Substitutions in a nanobody against a Clostridioides difficile DUF4116 protein

The target is a DUF4116 domain-containing protein from Clostridioides difficile, possibly just one domain of it. Its site is a largely helical surface that mixes hydrophobic, polar and charged side chains. Every structure and outcome here comes from computation, not from experiment.

Target sequence: MLREDIDIDWIKEHPWDLKDAKVQTYEMCIESIKKDGLFLKDIRWDELDFNKEQINNLCLIAVKENGLALEYVKKQTEEICILAIKDSSYSFKYVKEQTPKICSIAVKEDIGALKYVENQTP

Starting nanobody: QVQLVESGGGSVQAGGSLRLSCAASGYTSDDITFGWFRQAPGKEREGVAALLVIIGNTYYADSVKGRFTVSLDNAKNTVYLQMNSLKPEDTALYYCAAKLDFLPGYLDPESYDYWGQGTQVTVSA

In silico complex, binder last:
């Protein structure tokens, strides 16, 4: 059940409650993901009128806080992927488009990333 | 609080090279983005190059790709713009700029909060 009493002041103290908020404002989303980037998964994108820039900014902030949030990013940019990998090398397994630059950075962070490279070349 | 001081401008013949320097101070975080901008007489200020410090990405206007390189010397807190194969159309007042975030808008002057006073670059035919 979505709660109408969850506002920005509530989210600042209880960032995990974003999923239960009746209204998710851009500011509330920002405050929640700053505390835990994985709360990106709780944003109800289809109900919101965020523009492309706002969506991209939320994803960047989320993966900077927690690179594993990359799993929940629908439109991955190079910046989002690199920032995610630098935070957590394990996030490389969620990269949808493995460019040579992204692969190189991932392997530099953790040689074990090689097992997730789809088109390895010597 | 961020302070930016450009230097290295001057006059060169077409095909020549110049290196601009921007001494930066008053910041403490990798969340800073540096940009180089230019304004030719009668034109609007335009983005030339940018450096997203936190991940090391660089961005260039199409008109300068392959000729200009932006870099940072962390030890000296100095941002450089290496300008090669200069053309008369590169003649402009060049500005160093900074913003205290890592978000997009890297070549958009409206996204930047701190500005240097500018250094003149003149390229003769």
């Amino acid at each position: 059940m979505l709660r109408e009493d969850i506002d920005i002041d509530w989210i600042k103290e209880h960032p995990w409650d974003l999923k239960d908020a009746k209204v998710q404002t851009y500011e509330m989303c920002i405050e929640s993901i700053k505390k835990d980037g994985l709360f990106l998964k709780d944003i109800r994108w289809d109900e919101l009128d965020f523009n492309k820039e706002q969506i991209n900014n939320l994803c960047l902030i989320a993966v900077k806080e927690n690179g594993l949030a990359l799993e929940y990013v629908k439109k991955q940019t190079e910046e989002i992927c690199i920032l995610a990998i630098k935070d957590s090398s394990y996030s490389f397994k969620y990269v949808k488009e493995q460019t040579p630059k992204i692969c190189s950075i991932a392997v530099k962070e953790d040689i074990g990333a090689l097992k997730y490279v789809e088109n390895q070349t010597p | 609080q961020v302070q930016l001081v450009e230097s290295g401008g001057g006059s060169v013949q077409a095909g020549g090279s110049l290196r601009l320097s921007c001494a930066a101070s008053g910041y403490t975080s990798d969340d800073i983005t540096f940009g180089w901008f230019r304004q030719a007489p009668g034109k609007e200020r335009e983005g030339v190059a940018a450096l997203l410090v936190i991940i090391g990405n660089t961005y260039y206007a199409d008109s300068v790709k392959g000729r200009f390189t932006v870099s940072l010397d962390n030890a000296k807190n100095t941002v450089y713009l290496q300008m090669n194969s200069l053309k008369p159309e590169d003649t402009a007042l060049y500005y160093c700029a900074a913003k205290l975030d890592f978000l997009p808008g890297y070549l958009d002057p409206e996204s930047y909060d701190y500005w240097g006073q500018g250094t003149q670059v003149t390229v003769s035919a």

Numbering is sequential along each chain and follows no antibody scheme. At the start, the binder's CDR1 offers Asp31 for a salt bridge with target Lys64, while CDR2 lies against target Glu79 and Leu83, and CDR3 against target Leu60. Each step makes one or more substitutions in the parent, the best design so far.

1. Problem: A variant has to bind at least as well as the parent. Is Leu103 to Gly, in CDR3, predicted to clear that bar? Solution: No, it falls far short. Leu103 packs on target Asn57 and Leu60, whereas the glycine variant has no reliable pose. Removing the side chain probably empties that contact and loosens the loop.

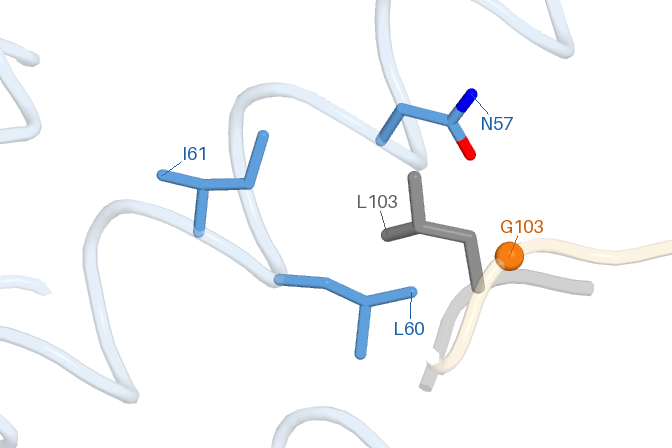
Leu103 to Gly is laid onto the parent's pose near target Asn57, Leu60 and Ile61, with the old side chain gray, the new residue orange and the target blue. In every panel, a dashed line is a polar contact in that particular model; the description keeps to bonds found in a majority of the models.

2. Problem: Does Leu103 to Gln leave predicted binding intact? Solution: No, it impairs it severely, and again no dependable complex emerges. Glutamine restores roughly leucine's bulk but brings a polar amide toward target Leu60, suggesting that this spot needs hydrophobic character as well as volume.

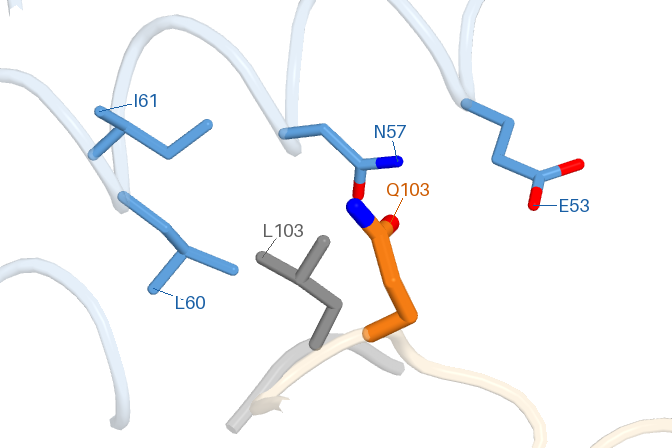
Leu103 to Gln is overlaid on the parent's pose beside target Glu53, Asn57, Leu60 and Ile61.

3. Problem: In which direction do Ile55 to Pro, in CDR2, and Tyr106 to Phe, in CDR3, push predicted binding? Solution: Steeply downward, leaving the pose uncertain. Ile55 rests on target Glu79, Ile82, Leu83 and Lys86, while Tyr106 only grazes Glu79. Proline could spoil both packing and loop shape, but the lost tyrosine hydroxyl may matter too.

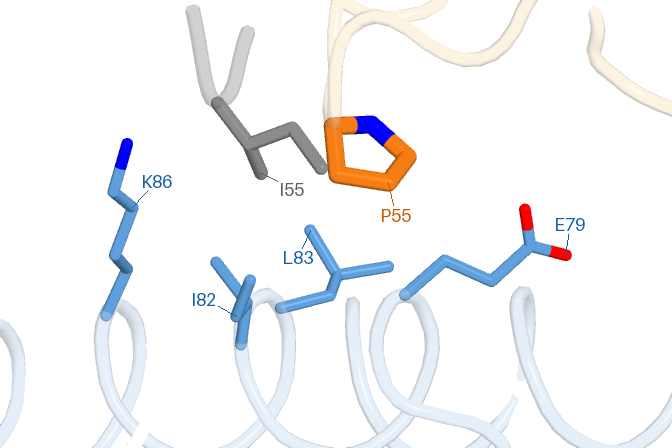
Ile55 to Pro is shown with target Glu79, Ile82, Leu83 and Lys86.

4. Problem: Is Pro104 to Tyr, in CDR3, predicted to be at least as good as the parent? Solution: Yes, and it surpasses it, becoming the new parent. Proline packs on target Leu60; tyrosine instead packs on target Glu53 and makes a backbone hydrogen bond to target Asn57. Longer reach and a freer backbone may both help.

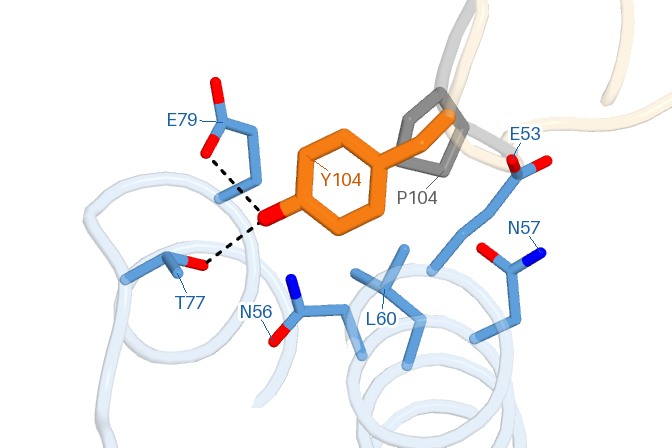
Pro104 to Tyr is shown among target Glu53, Asn56, Asn57, Leu60, Thr77 and Glu79.

5. Problem: Does predicted binding survive Tyr104 to Leu? Solution: Yes, essentially untouched. Leucine keeps the Glu53 contact and the backbone bond to target Asn57, and adds packing on target Asn56 and Asn57. An aromatic ring therefore seems dispensable at this stage. With no clear gain, the parent keeps tyrosine.

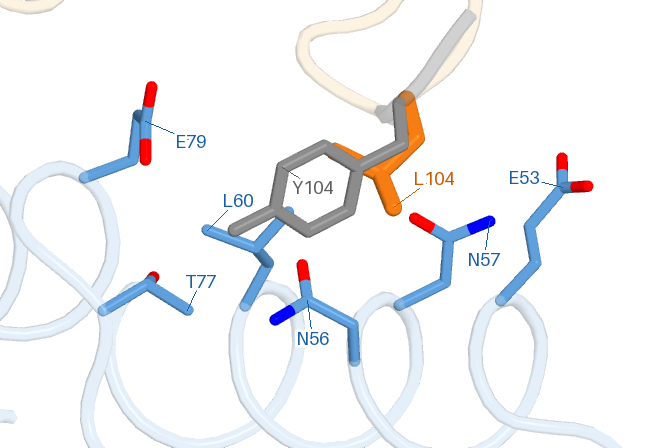
Tyr104 to Leu is shown with target Glu53, Asn56, Asn57 and Leu60.

6. Problem: Which way does Ile55 to Asn move predicted binding? Solution: Sharply downward, and the complex cannot be placed with confidence. Asparagine is close to isoleucine in size, but its amide is probably a poor partner for target Ile82, Leu83 and the hydrocarbon stems of Glu79 and Lys86.

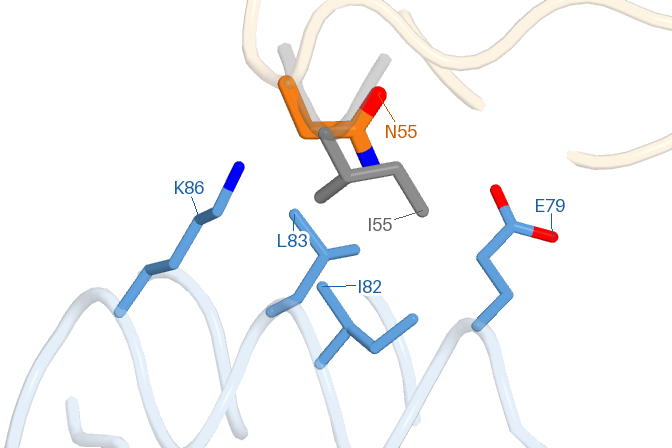
Ile55 to Asn is shown beside target Glu79, Ile82, Leu83 and Lys86.

7. Problem: Is a variant with Tyr59 to His, in CDR2, and Ser111 to Lys, in CDR3, expected to hold its own against the parent? Solution: Yes, it does better, and both substitutions carry forward. Histidine keeps tyrosine's hydrogen bond to target Glu79 but not its packing. Lysine forms a salt bridge with target Glu53, where serine had no stable contact. Binder Asn57 also gains a hydrogen bond to Glu79, while binder Phe102 leaves target Ile61. Charge pairing plausibly helps, but neither substitution is tested alone.

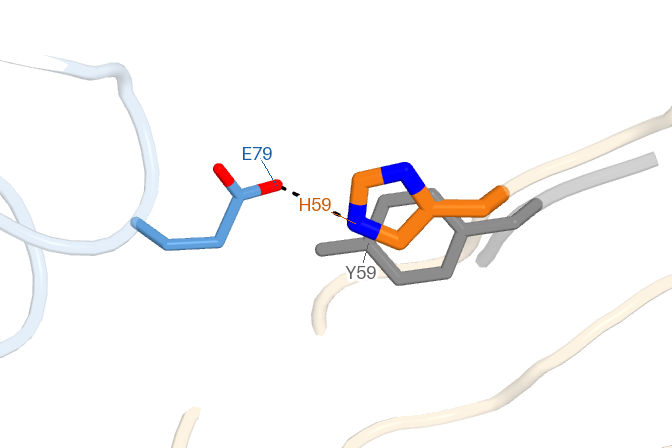
Tyr59 to His is shown next to target Glu79.

8. Problem: Do Leu103 to Lys and Tyr106 to Leu preserve predicted binding? Solution: No, they damage it badly, and no convincing pose remains. In the parent, Leu103 covers target Asn57, Leu60 and Ile61, and Tyr106 packs on target Glu79. A charge on that largely hydrophobic patch is a likely liability, though losing the ring could share the blame.

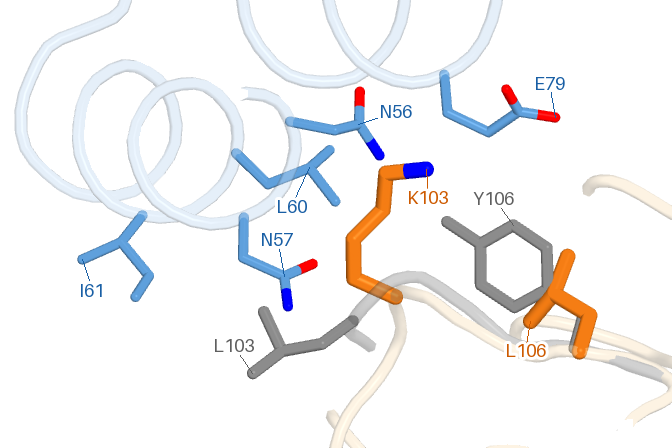
Leu103 to Lys and Tyr106 to Leu are laid onto the parent's pose near target Asn56, Asn57, Leu60, Ile61 and Glu79.

9. Problem: Where do Ile54 to Phe, in CDR2, and Tyr104 to Val take predicted binding? Solution: Far downward, with no trustworthy pose. Ile54 fits against target Lys64 and Leu83, where a ring may be too bulky. Valine, short and branched near the backbone, may sit against target Glu53 and Asn57 less well than tyrosine or leucine. Either substitution could be responsible.

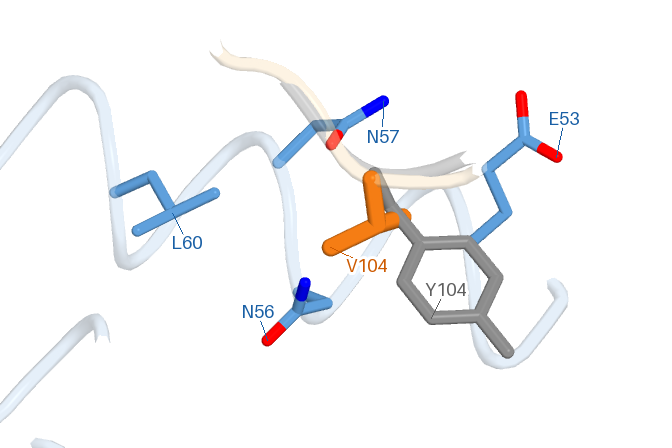
Tyr104 to Val is overlaid on the parent's pose with target Glu53, Asn56, Asn57 and Leu60.

10. Problem: Is Leu52 to Ser, in CDR2, predicted to reach the parent's standard? Solution: Yes, it exceeds it and becomes the parent. Leucine only brushes target Glu79, and serine makes no lasting contact. Elsewhere, binder Ile54 gains a backbone hydrogen bond to target Lys86, Phe102 regains target Ile61, and Tyr104 reaches target Asn56, although Ile55 stops packing on Lys86. The benefit looks indirect: a smaller side chain may let the loops settle differently.

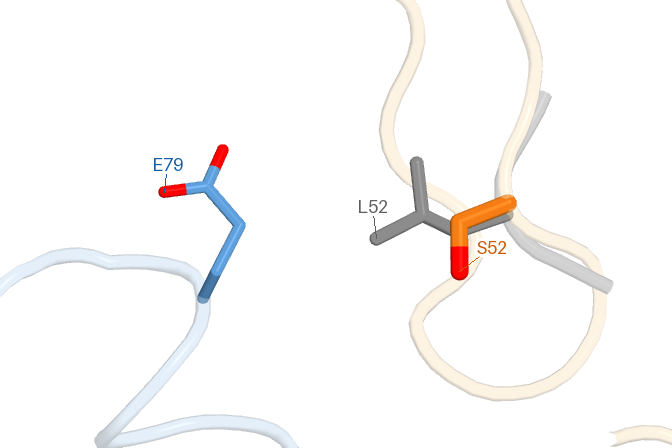
Leu52 to Ser is shown near target Glu79.

11. Problem: Does modelled binding withstand the binder's Asn57 to Ile, in CDR2, together with Leu103 to Ser? Solution: No, it suffers greatly, and the pose is unresolved. Binder Asn57 hydrogen-bonds to target Glu78, Glu79 and Lys101, which an isoleucine side chain cannot do. Serine is small and polar where Leu103 covers target Leu60 and Ile61. Both look like mismatches, but their costs cannot be separated.

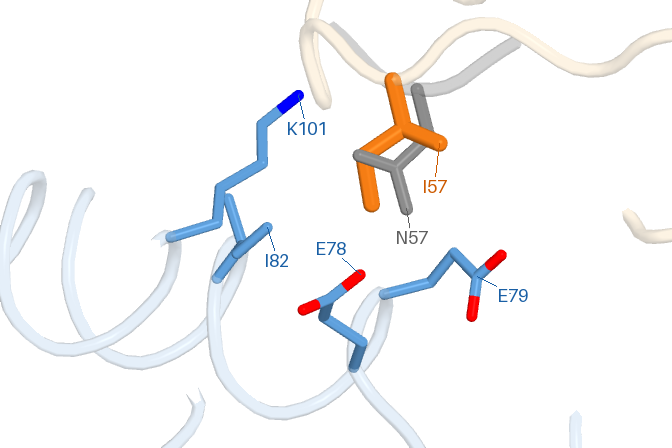
Binder Asn57 to Ile is shown with target Glu78, Glu79, Ile82 and Lys101.

12. Problem: In which direction do Leu100 to Asp and Gly105 to Pro, both in CDR3, shift predicted binding? Solution: Upward, and both enter the parent. Neither residue at position 100 holds a contact with the target. Proline packs on target Glu53, which glycine hardly reaches, while the salt bridge from binder Lys111 to Glu53 disappears. Proline may stiffen the loop usefully, but the credit belongs to the pair.

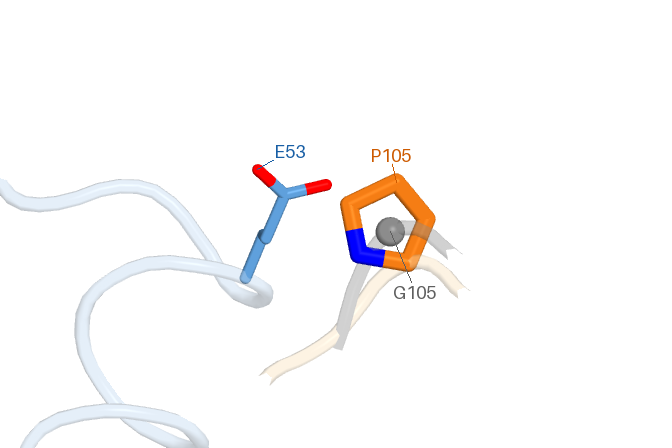
Gly105 to Pro is shown beside target Glu53.

13. Problem: Is Leu103 to Phe predicted to bind at least as well as the parent? Solution: No, it falls short. The ring keeps target Asn57 and Ile61 but loses Leu60. Binder Ile54 also comes off target Lys64, although binder His59 regains a hydrogen bond to target Glu79. Hydrophobicity apparently preserves a pose, while leucine's shape fits better.

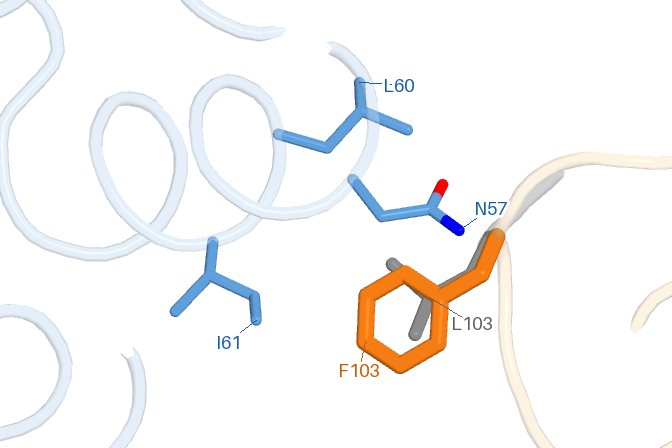
Leu103 to Phe is shown against target Asn57, Leu60 and Ile61.

14. Problem: Do Phe102 to Leu, in CDR3, and Tyr104 to Val leave predicted binding intact? Solution: No, they weaken it greatly. Leu102 retains target Lys64 and Leu83 but misses Leu60. In this parent, Tyr104 packs on target Asn56, Asn57, Leu60 and Glu79 and hydrogen-bonds to Thr77 and Glu79. Valine packs only on Glu53 and Asn56, though the backbone bond to target Asn57 survives. Binder Ile54 also loses Lys64, and Ile55 its backbone bond to target Lys86. Together, the smaller side chains probably underfill the interface.

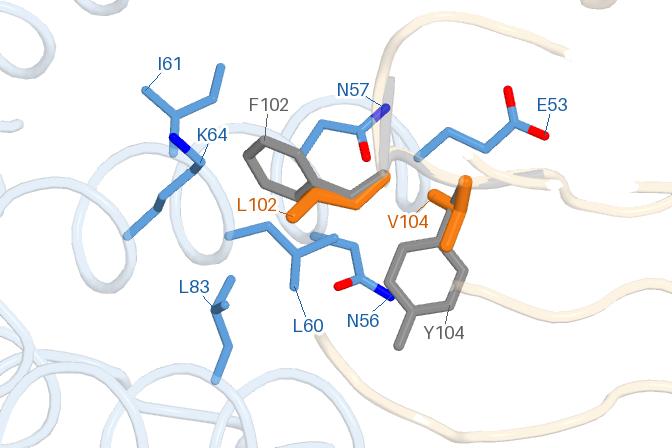
Phe102 to Leu and Tyr104 to Val are shown with target Glu53, Asn56, Asn57, Leu60, Lys64 and Leu83.

15. Problem: Which way does Tyr106 to Met push predicted binding? Solution: A long way downward. Tyrosine only skims target Leu60 and Glu79, and methionine holds neither, which hardly explains so large a drop. Elsewhere, Tyr104 picks up target Glu53, but Ile55 loses its backbone bond to target Lys86, and binder Asn57 its bonds to target Glu78 and Lys101. Tyr106 may brace the loops that make these contacts.

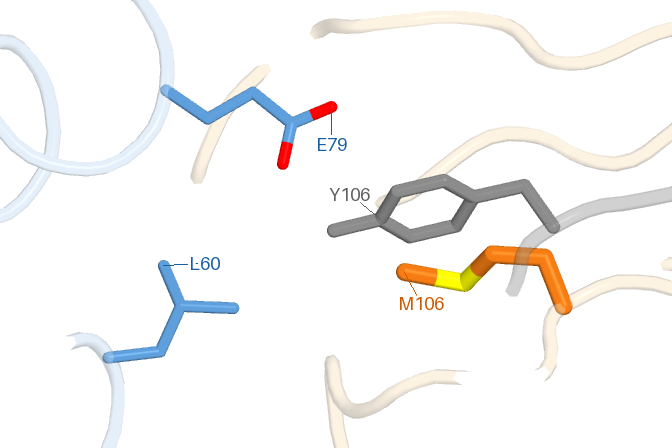
Tyr106 to Met is shown near target Leu60 and Glu79.

The best design comes from step 12. It carries Leu52 to Ser, Tyr59 to His, Leu100 to Asp, Pro104 to Tyr, Gly105 to Pro and Ser111 to Lys, and is predicted to bind far better than the start, with a confidently modelled interface.

Final nanobody: QVQLVESGGGSVQAGGSLRLSCAASGYTSDDITFGWFRQAPGKEREGVAALSVIIGNTHYADSVKGRFTVSLDNAKNTVYLQMNSLKPEDTALYYCAAKDDFLYPYLDPEKYDYWGQGTQVTVSA

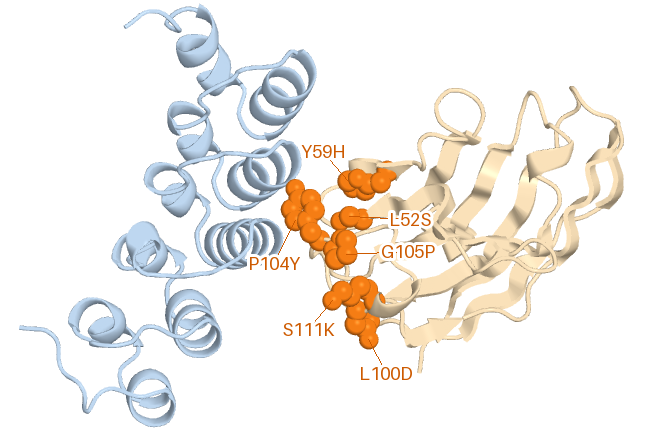
The final complex has the target in pale blue, the binder in pale orange and the side chains that differ from the start as orange spheres.

The predictions favor a closely fitted hydrophobic center. Binder Leu103 covers target Leu60 and Ile61, Ile55 covers Ile82 and Leu83, and Ile54 and Phe102 rest on Lys64 and Leu83. The case is clearest for leucine at 103 and isoleucine at 55, since 54 and 102 change only alongside other substitutions.

Around that center, the models favor polar partners: binder Asn57 for target Glu78, Glu79 and Lys101, the CDR2 backbone for target Lys86, and the never-varied Asp31 for target Lys64. Position 104 suits a sizeable side chain, tyrosine or, in an earlier parent, leucine. Serine at 52 and tyrosine at 106 are preferred despite little direct contact, while His59 with Lys111, and Asp100 with Pro105, are supported only as pairs.

The predictions argue against glycine, a polar group or an aromatic ring at 103, a polar side chain at 55 and methionine at 106. Proline at 55, isoleucine at 57 and valine at 104 also deserve caution, though each appears only in combination.